Fitting a minibinder to Protein C10

The binding site on Protein C10 poses a problem of mixed chemistry. Its helices present methionine, leucine and aromatic side chains next to charged ones, and its loops expose backbone groups that can form hydrogen bonds. A binder has to cover the oily parts without cutting the polar parts off from water or another partner.

The target sequence is: MARSETMPVLTSELAIEILGKTLEELQTPQNVKKLDEAKDNVGNEMLKMMQFLFPIVMQVQMDVIKEFGFPGGRDGIIKFAQMLRSLEREDAEVARLNALIKAYYLPPVSVNTGESPAEERASS

The starting design, a helical minibinder of 89 residues, is: SSLDEALIEGAVRFLMRELGVENAEIARELVRRAYRRAKRRVKAELGTDKEEFTPAEVNKALRLVASPGPYLLGGEIKEEERRARERAQ

The predicted pose of the binder on its target:
């Protein structure tokens, strides 16, 4: 089918715009309330963080990328993430913004010192 | 360890439910590989060779598995599902 033929080209500039919009949406009162309520049930358990927090973040990110022409649903978000992987290694701002989004359901993994967004940490 | 396996199964169930992964055996194998890599990183960080992790250390390893993003692991599993179907034909 023709559905996937015209997917947008994901440049660093477009990625920054998409990730910034995702962060803006996560900070709306609606989503802050959902996330805060979900956090009450999570504690320090990684699987509970994934069960309760990730779906909220996933839905917001799916809605945002759809506005930018990606397919809706799981296929779109998976494809977006695959394209984003290369950009994170090349562009420190993309990496920084994506790390902020991931921090909603995955607390940052800090290995020794302050982070270097332009480079992966030496201990990676 | 039985703790490791229980958490791997939880991650597999999560991937199947949230990301549409269909084959539990393929998912389990790929999650287990990612988890072994994460354990090696935790061991290096802590300076230890121990095999049995505390629940806190297991949590840290699982965070490393999810660190690139659950979407990437889900996509890798779906790709392996496709390859397995092609080999069966």
């Amino acid at each position: 089918m023709a559905r996937s033929e015209t997917m947008p080209v994901l440049t660093s500039e477009l990625a920054i715009e998409i990730l910034g919009k995702t962060l803006e949406e996560l900070q709306t009162p609606q989503n802050v309330k959902k996330l805060d309520e979900a956090k009450d049930n999570v504690g320090n358990e990684m699987l509970k963080m994934m069960q309760f927090l990730f779906p909220i973040v996933m839905q917001v990110q799916m809605d945002v990328i759809k506005e930018f022409g990606f397919p809706g649903g799981r296929d779109g978000i998976i494809k977006f993430a695959q394209m984003l992987r290369s950009l994170e290694r090349e562009d420190a701002e993309v990496a920084r913004l994506n790390a902020l989004i991931k921090a909603y359901y995955l607390p940052p993994v800090s290995v020794n010192t302050g982070e270097s967004p332009a480079e992966e940490r030496a201990s990676s | 360890s039985s703790l490791d396996e229980a958490l791997i199964e939880g991650a597999v169930r999560f991937l199947m439910r949230e990301l549409g992964v269909e084959n539990a055996e393929i998912a389990r194998e790929l999650v287990r590989r990612a988890y072994r890599r994460a354990k090696r990183r935790v061991k290096a960080e802590l300076g230890t060779d121990k095999e049995e992790f505390t629940p806190a250390e297991v949590n840290k390893a699982l965070r490393l598995v999810a660190s690139p993003g659950p979407y990437l692991l889900g996509g890798e599993i779906k790709e392996e599902e496709r390859r397995a179907r092609e080999r069966a034909q």

All structures and outcomes here are computed, and none has been measured in the laboratory. Each step edits the working design, meaning the best binder so far, and is judged against it.

Is the interaction with the target likely to be reinforced by L19F, in helix 1?

Prediction: No, likely undermined. Binder Leu19 rests against target Phe54, and the variant cannot be placed reliably on the target. Phenylalanine is also hydrophobic, so the trouble may be its larger, flatter shape. Leu19 stays.

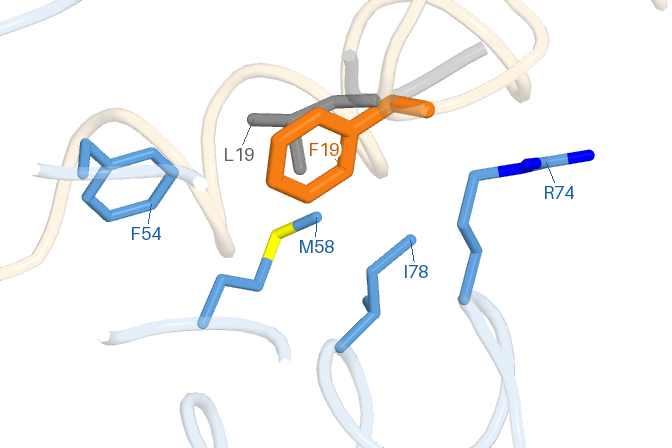
L19F near target Phe54, Met58, Arg74 and Ile78, with the old side chain gray, the new one orange and target residues blue. Only one of the repeated predictions is pictured each time, with dashes for its possible hydrogen bonds; some don't hold up in repeat predictions, and the text doesn't count them.

Do L19Q and P70M together make a stronger binder, a weaker binder, or no change?

Prediction: A much weaker binder. Besides Leu19, this pair removes binder Pro70, which sits in helix 4 against target Met50, Phe54 and Tyr105. No dependable bound arrangement emerges. Added polarity or the loss of proline's rigid ring could be responsible, and both edits are dropped.

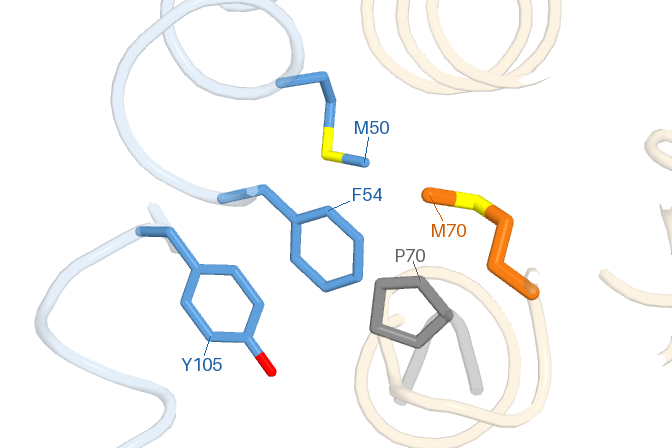
P70M with target Met50, Phe54 and Tyr105.

Does binding rise after G20W, in the loop following helix 1?

Prediction: No, it falls sharply. Binder Gly20 only grazes target Arg74, and the variant's position is uncertain, so contacts explain little. The loop may need glycine's backbone freedom, or may lack room for tryptophan. Gly20 remains.

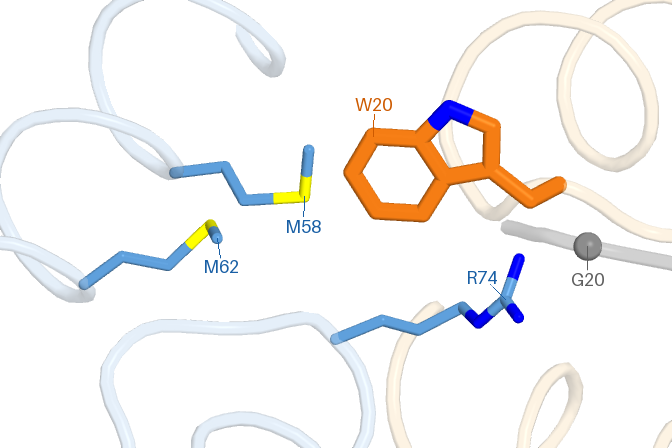
G20W with target Met58, Met62 and Arg74.

Are F14K, in helix 1, and L62I, in helix 3, likely to reinforce the interaction?

Prediction: No, they likely undermine it severely. Binder Phe14 covers target Met50 and Phe54, while binder Leu62 meets target Met46. The variant finds no convincing fit. A charged lysine on an oily patch is a plausible cause, though this step cannot separate the edits. Neither is kept.

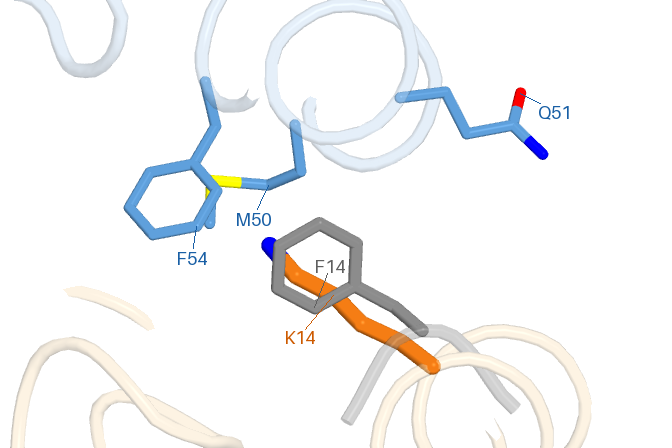
F14K, with the variant overlaid on the earlier design's pose, beside target Met50, Gln51 and Phe54.

Where does N59I, in helix 3, belong: stronger binder, weaker binder, or no change?

Prediction: Weaker binder. Binder Asn59 makes a hydrogen bond to the backbone of target Met46. An isoleucine side chain cannot do this, which may explain the loss, although the variant's own contacts are unresolved. Asn59 stays.

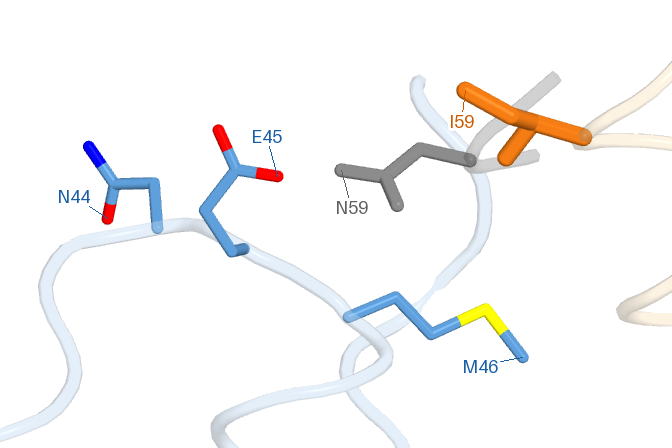
N59I with target Asn44, Glu45 and Met46.

Does binding rise after L19Q alone?

Prediction: No, it falls steeply. With polar glutamine replacing the leucine that touches target Phe54, the complex has no trustworthy structure. This edit could account for the earlier loss with P70M, leaving the effect of P70M unknown. Since phenylalanine also fares poorly, the position seems to need both leucine's oiliness and its shape. Leu19 is retained.

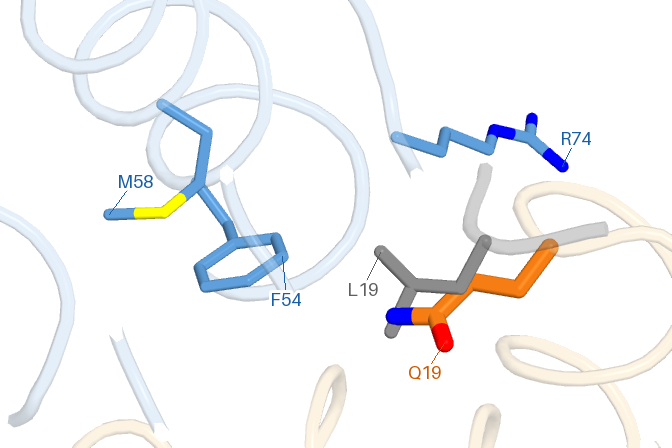
L19Q with target Phe54, Met58 and Arg74.

Is R63Y, in helix 3, likely to reinforce the interaction?

Prediction: Yes, likely reinforced. Binder Arg63 lies against target Met46 and Leu106, and tyrosine keeps only the latter contact. Elsewhere, binder Phe14 gains target Gln51, binder Glu18 gains target Phe54, and binder Asn59 gains target Val109. An uncharged ring may suit this nonpolar surface better and help the binder settle. R63Y enters the working design.

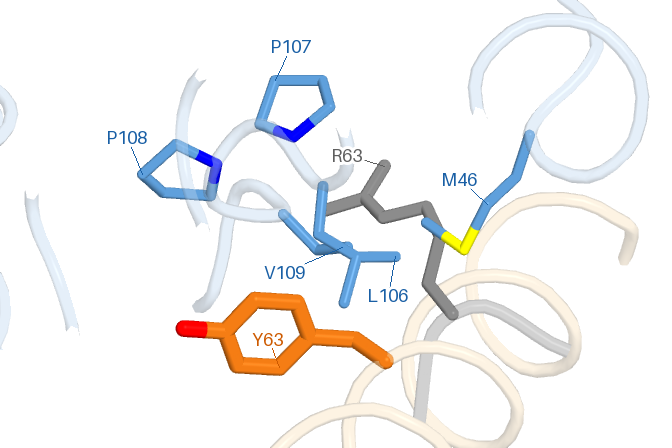
R63Y with target Met46, Leu106, Pro107, Pro108 and Val109.

Do L7A and E18T, both in helix 1, give a stronger binder, a weaker one, or no change?

Prediction: A far weaker binder. Binder Leu7 touches target Leu47. Binder Glu18 lies on target Phe54 and Pro55, and its backbone hydrogen-bonds to target Arg74. The variant has no reliable placement. Alanine may be too short to replace leucine, but either edit could contribute, and both are discarded.

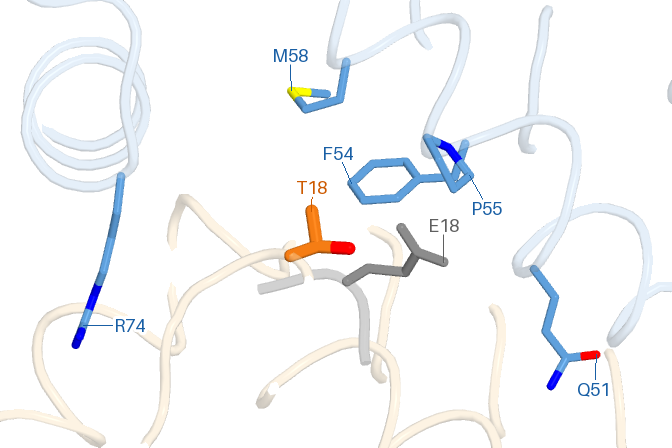
E18T with target Gln51, Phe54, Pro55, Met58 and Arg74.

Does binding rise after F14R?

Prediction: No, it falls a long way. Binder Phe14 now contacts target Met50, Gln51 and Phe54, whereas the arginine variant cannot be positioned with confidence. Both variants with a positive charge here fare badly, suggesting that this patch prefers a hydrophobic partner. Phe14 stays.

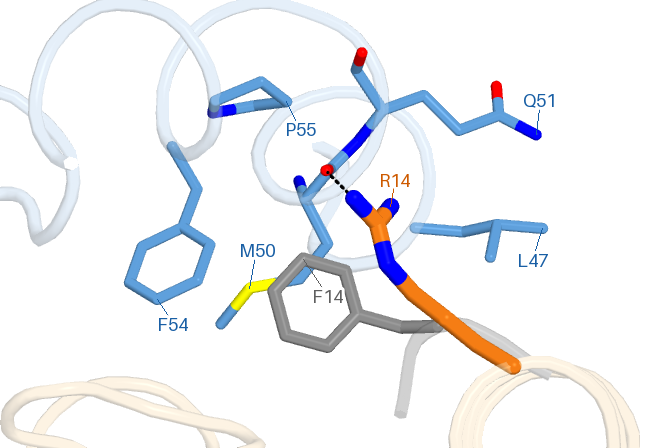
F14R with target Leu47, Met50, Gln51, Phe54 and Pro55.

Is the interaction likely to be reinforced by A66F, in helix 3?

Prediction: Yes, likely reinforced. Binder Ala66 already touches target Met50 and Leu106. Phenylalanine has the same partners and probably buries more of their oily surface. Binder Tyr63 also picks up target Met46, while the recently gained contacts with target Gln51 and Val109 lapse. A66F is carried forward.

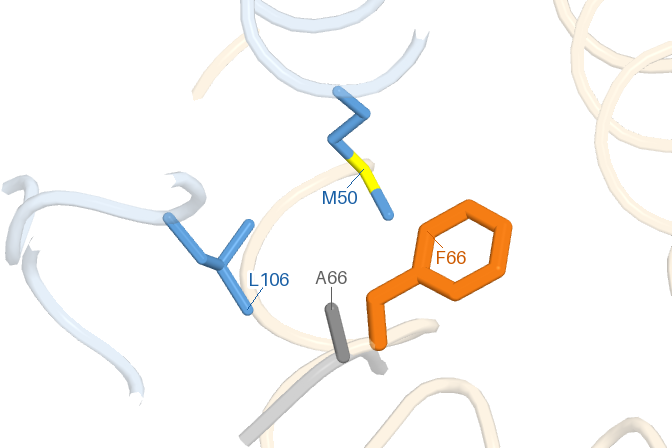
A66F with target Met50 and Leu106.

How would you class Y71V, in helix 4: stronger binder, weaker binder, or no change?

Prediction: Essentially no change. Binder Tyr71 spans target Phe54, Met58, Ile77, Ile78 and Ala81, and valine reaches all but Met58. A smaller hydrophobic side chain apparently does much the same job. The working design keeps Tyr71.

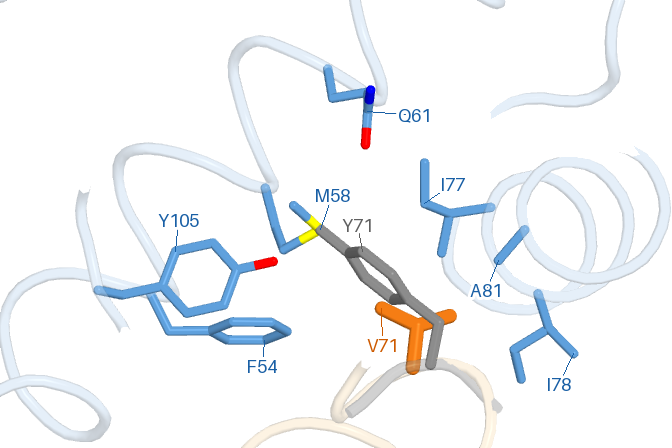
Y71V with target Phe54, Met58, Ile77, Ile78 and Ala81.

Does binding rise after L62I and S67M, both in helix 3?

Prediction: No, it stays about flat. Like the leucine it replaces, binder Ile62 touches target Met46 and Leu47. Binder residue 67 hydrogen-bonds to target Lys102 through its own backbone, so methionine can preserve that bond. Binder Phe14 also regains target Gln51. The tolerance of L62I here points to F14K as the likelier problem in their earlier pairing. Neither new edit is adopted.

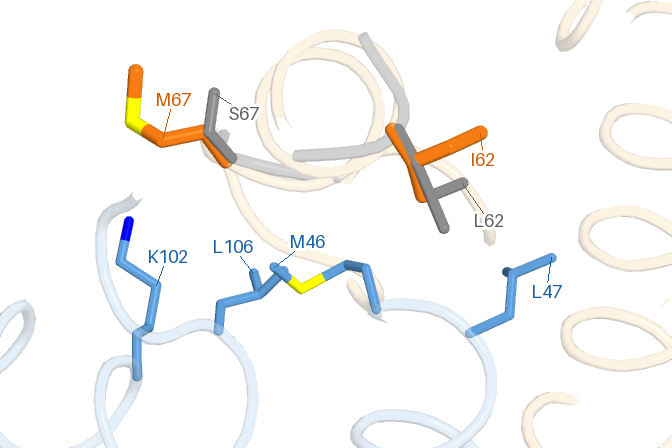
L62I and S67M with target Met46, Leu47, Lys102 and Leu106.

Are E18T, in helix 1, and L64Y, in helix 3, likely to reinforce the interaction?

Prediction: Yes, likely reinforced by a large margin. Binder Thr18 keeps the contact with target Phe54 and the backbone bond to target Arg74, while trading target Pro55 for Met58. Binder residue 64 has no lasting target contact as either leucine or tyrosine. Binder Asn59 gains hydrogen bonds to the backbone of target Asn44 and Met46.

Removing a charge beside oily residues may help, and Tyr64 may act indirectly, but neither edit is tested alone. The earlier loss with E18T now seems more likely due to L7A, although the working design has since changed. E18T and L64Y are both kept.

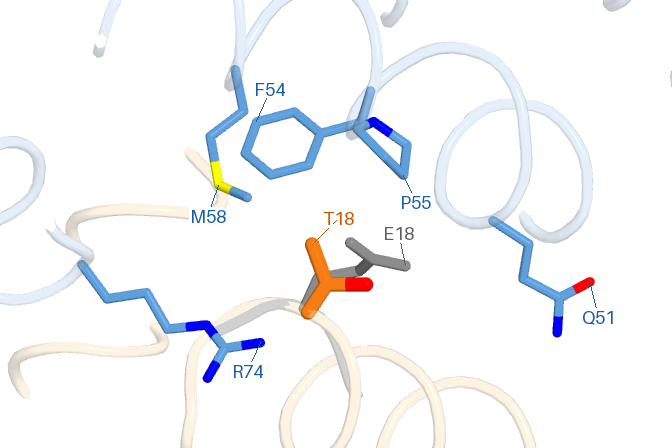
E18T with target Gln51, Phe54, Pro55, Met58 and Arg74.

Does L62Y make a stronger binder, a weaker binder, or no change?

Prediction: A weaker binder. Binder Leu62 now touches target Met46, and tyrosine extends to target Leu47 and Met50 as well. The wider contact does not explain the loss. Perhaps the ring crowds the site or buries its hydroxyl without a partner. Leu62 stays.

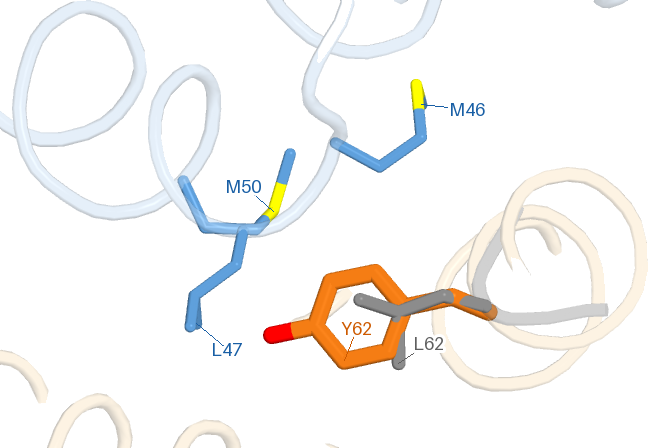
L62Y with target Met46, Leu47 and Met50.

Does binding rise after S67V?

Prediction: No, it stays roughly level. The hydrogen bond from the binder's backbone to target Lys102 persists with valine, as it does with methionine, so the side chain seems to matter little. Ser67 remains.

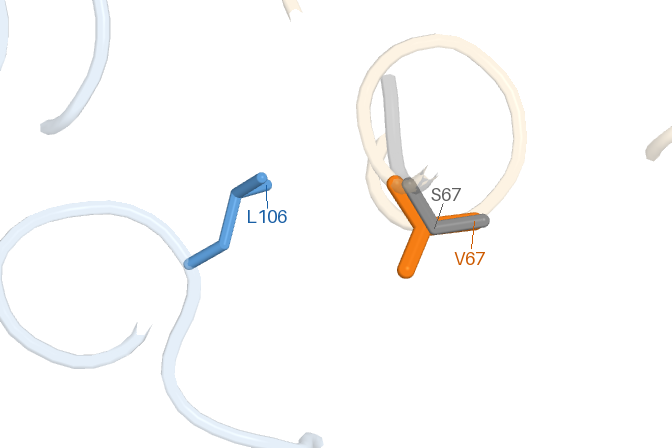
S67V with target Leu106.

Is the interaction likely to be reinforced by L46I, in helix 2, and K60L, in helix 3?

Prediction: No, likely left much as it is. Binder Leu46 touches target Val111, a contact that isoleucine does not hold. Binder Leu60 still lies against target Val109 and Val111, but loses lysine's hydrogen bond to the Val109 backbone. These lost interactions may contribute little, or the edits may offset each other. Neither is carried forward.

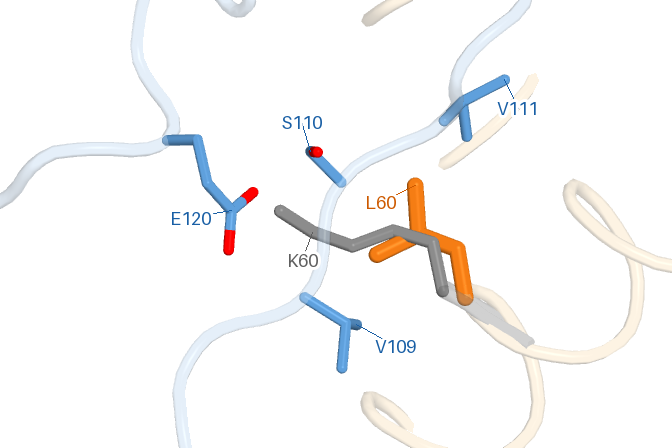
K60L with target Val109, Ser110, Val111 and Glu120.

The best design overall carries E18T, R63Y, L64Y and A66F. It is predicted to bind far better than the start, and its interface is modelled with confidence.

Its sequence is: SSLDEALIEGAVRFLMRTLGVENAEIARELVRRAYRRAKRRVKAELGTDKEEFTPAEVNKALYYVFSPGPYLLGGEIKEEERRARERAQ

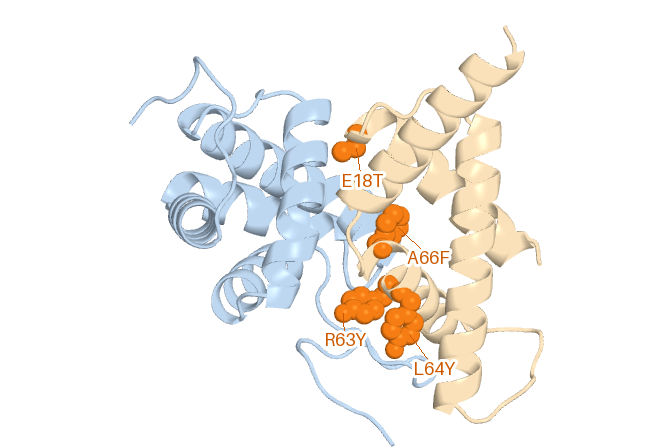
The final complex, with the target pale blue, the binder pale orange and side chains that differ from the start as orange spheres.

The predictions favor a binder that covers target Met46, Met50, Phe54 and Leu106 with well-fitted, uncharged side chains. On the binder, that means aromatic rings at positions 14, 63 and 66, leucine at 19, and leucine or isoleucine at 62. Thr18 and Tyr64 are favored as a pair, and Leu7 is probably worth keeping. Binder Pro70, Tyr71 and Leu72 extend the packing, with valine also tolerated at 71.

Among polar contacts, the predictions favor binder Asn59 for its hydrogen bonds to the target backbone, while binder position 67 bonds through its own backbone and accepts serine, methionine or valine. The choices to avoid on the binder are a positive charge at 14, glutamine or phenylalanine at 19, tryptophan in place of Gly20, isoleucine at 59 and tyrosine at 62.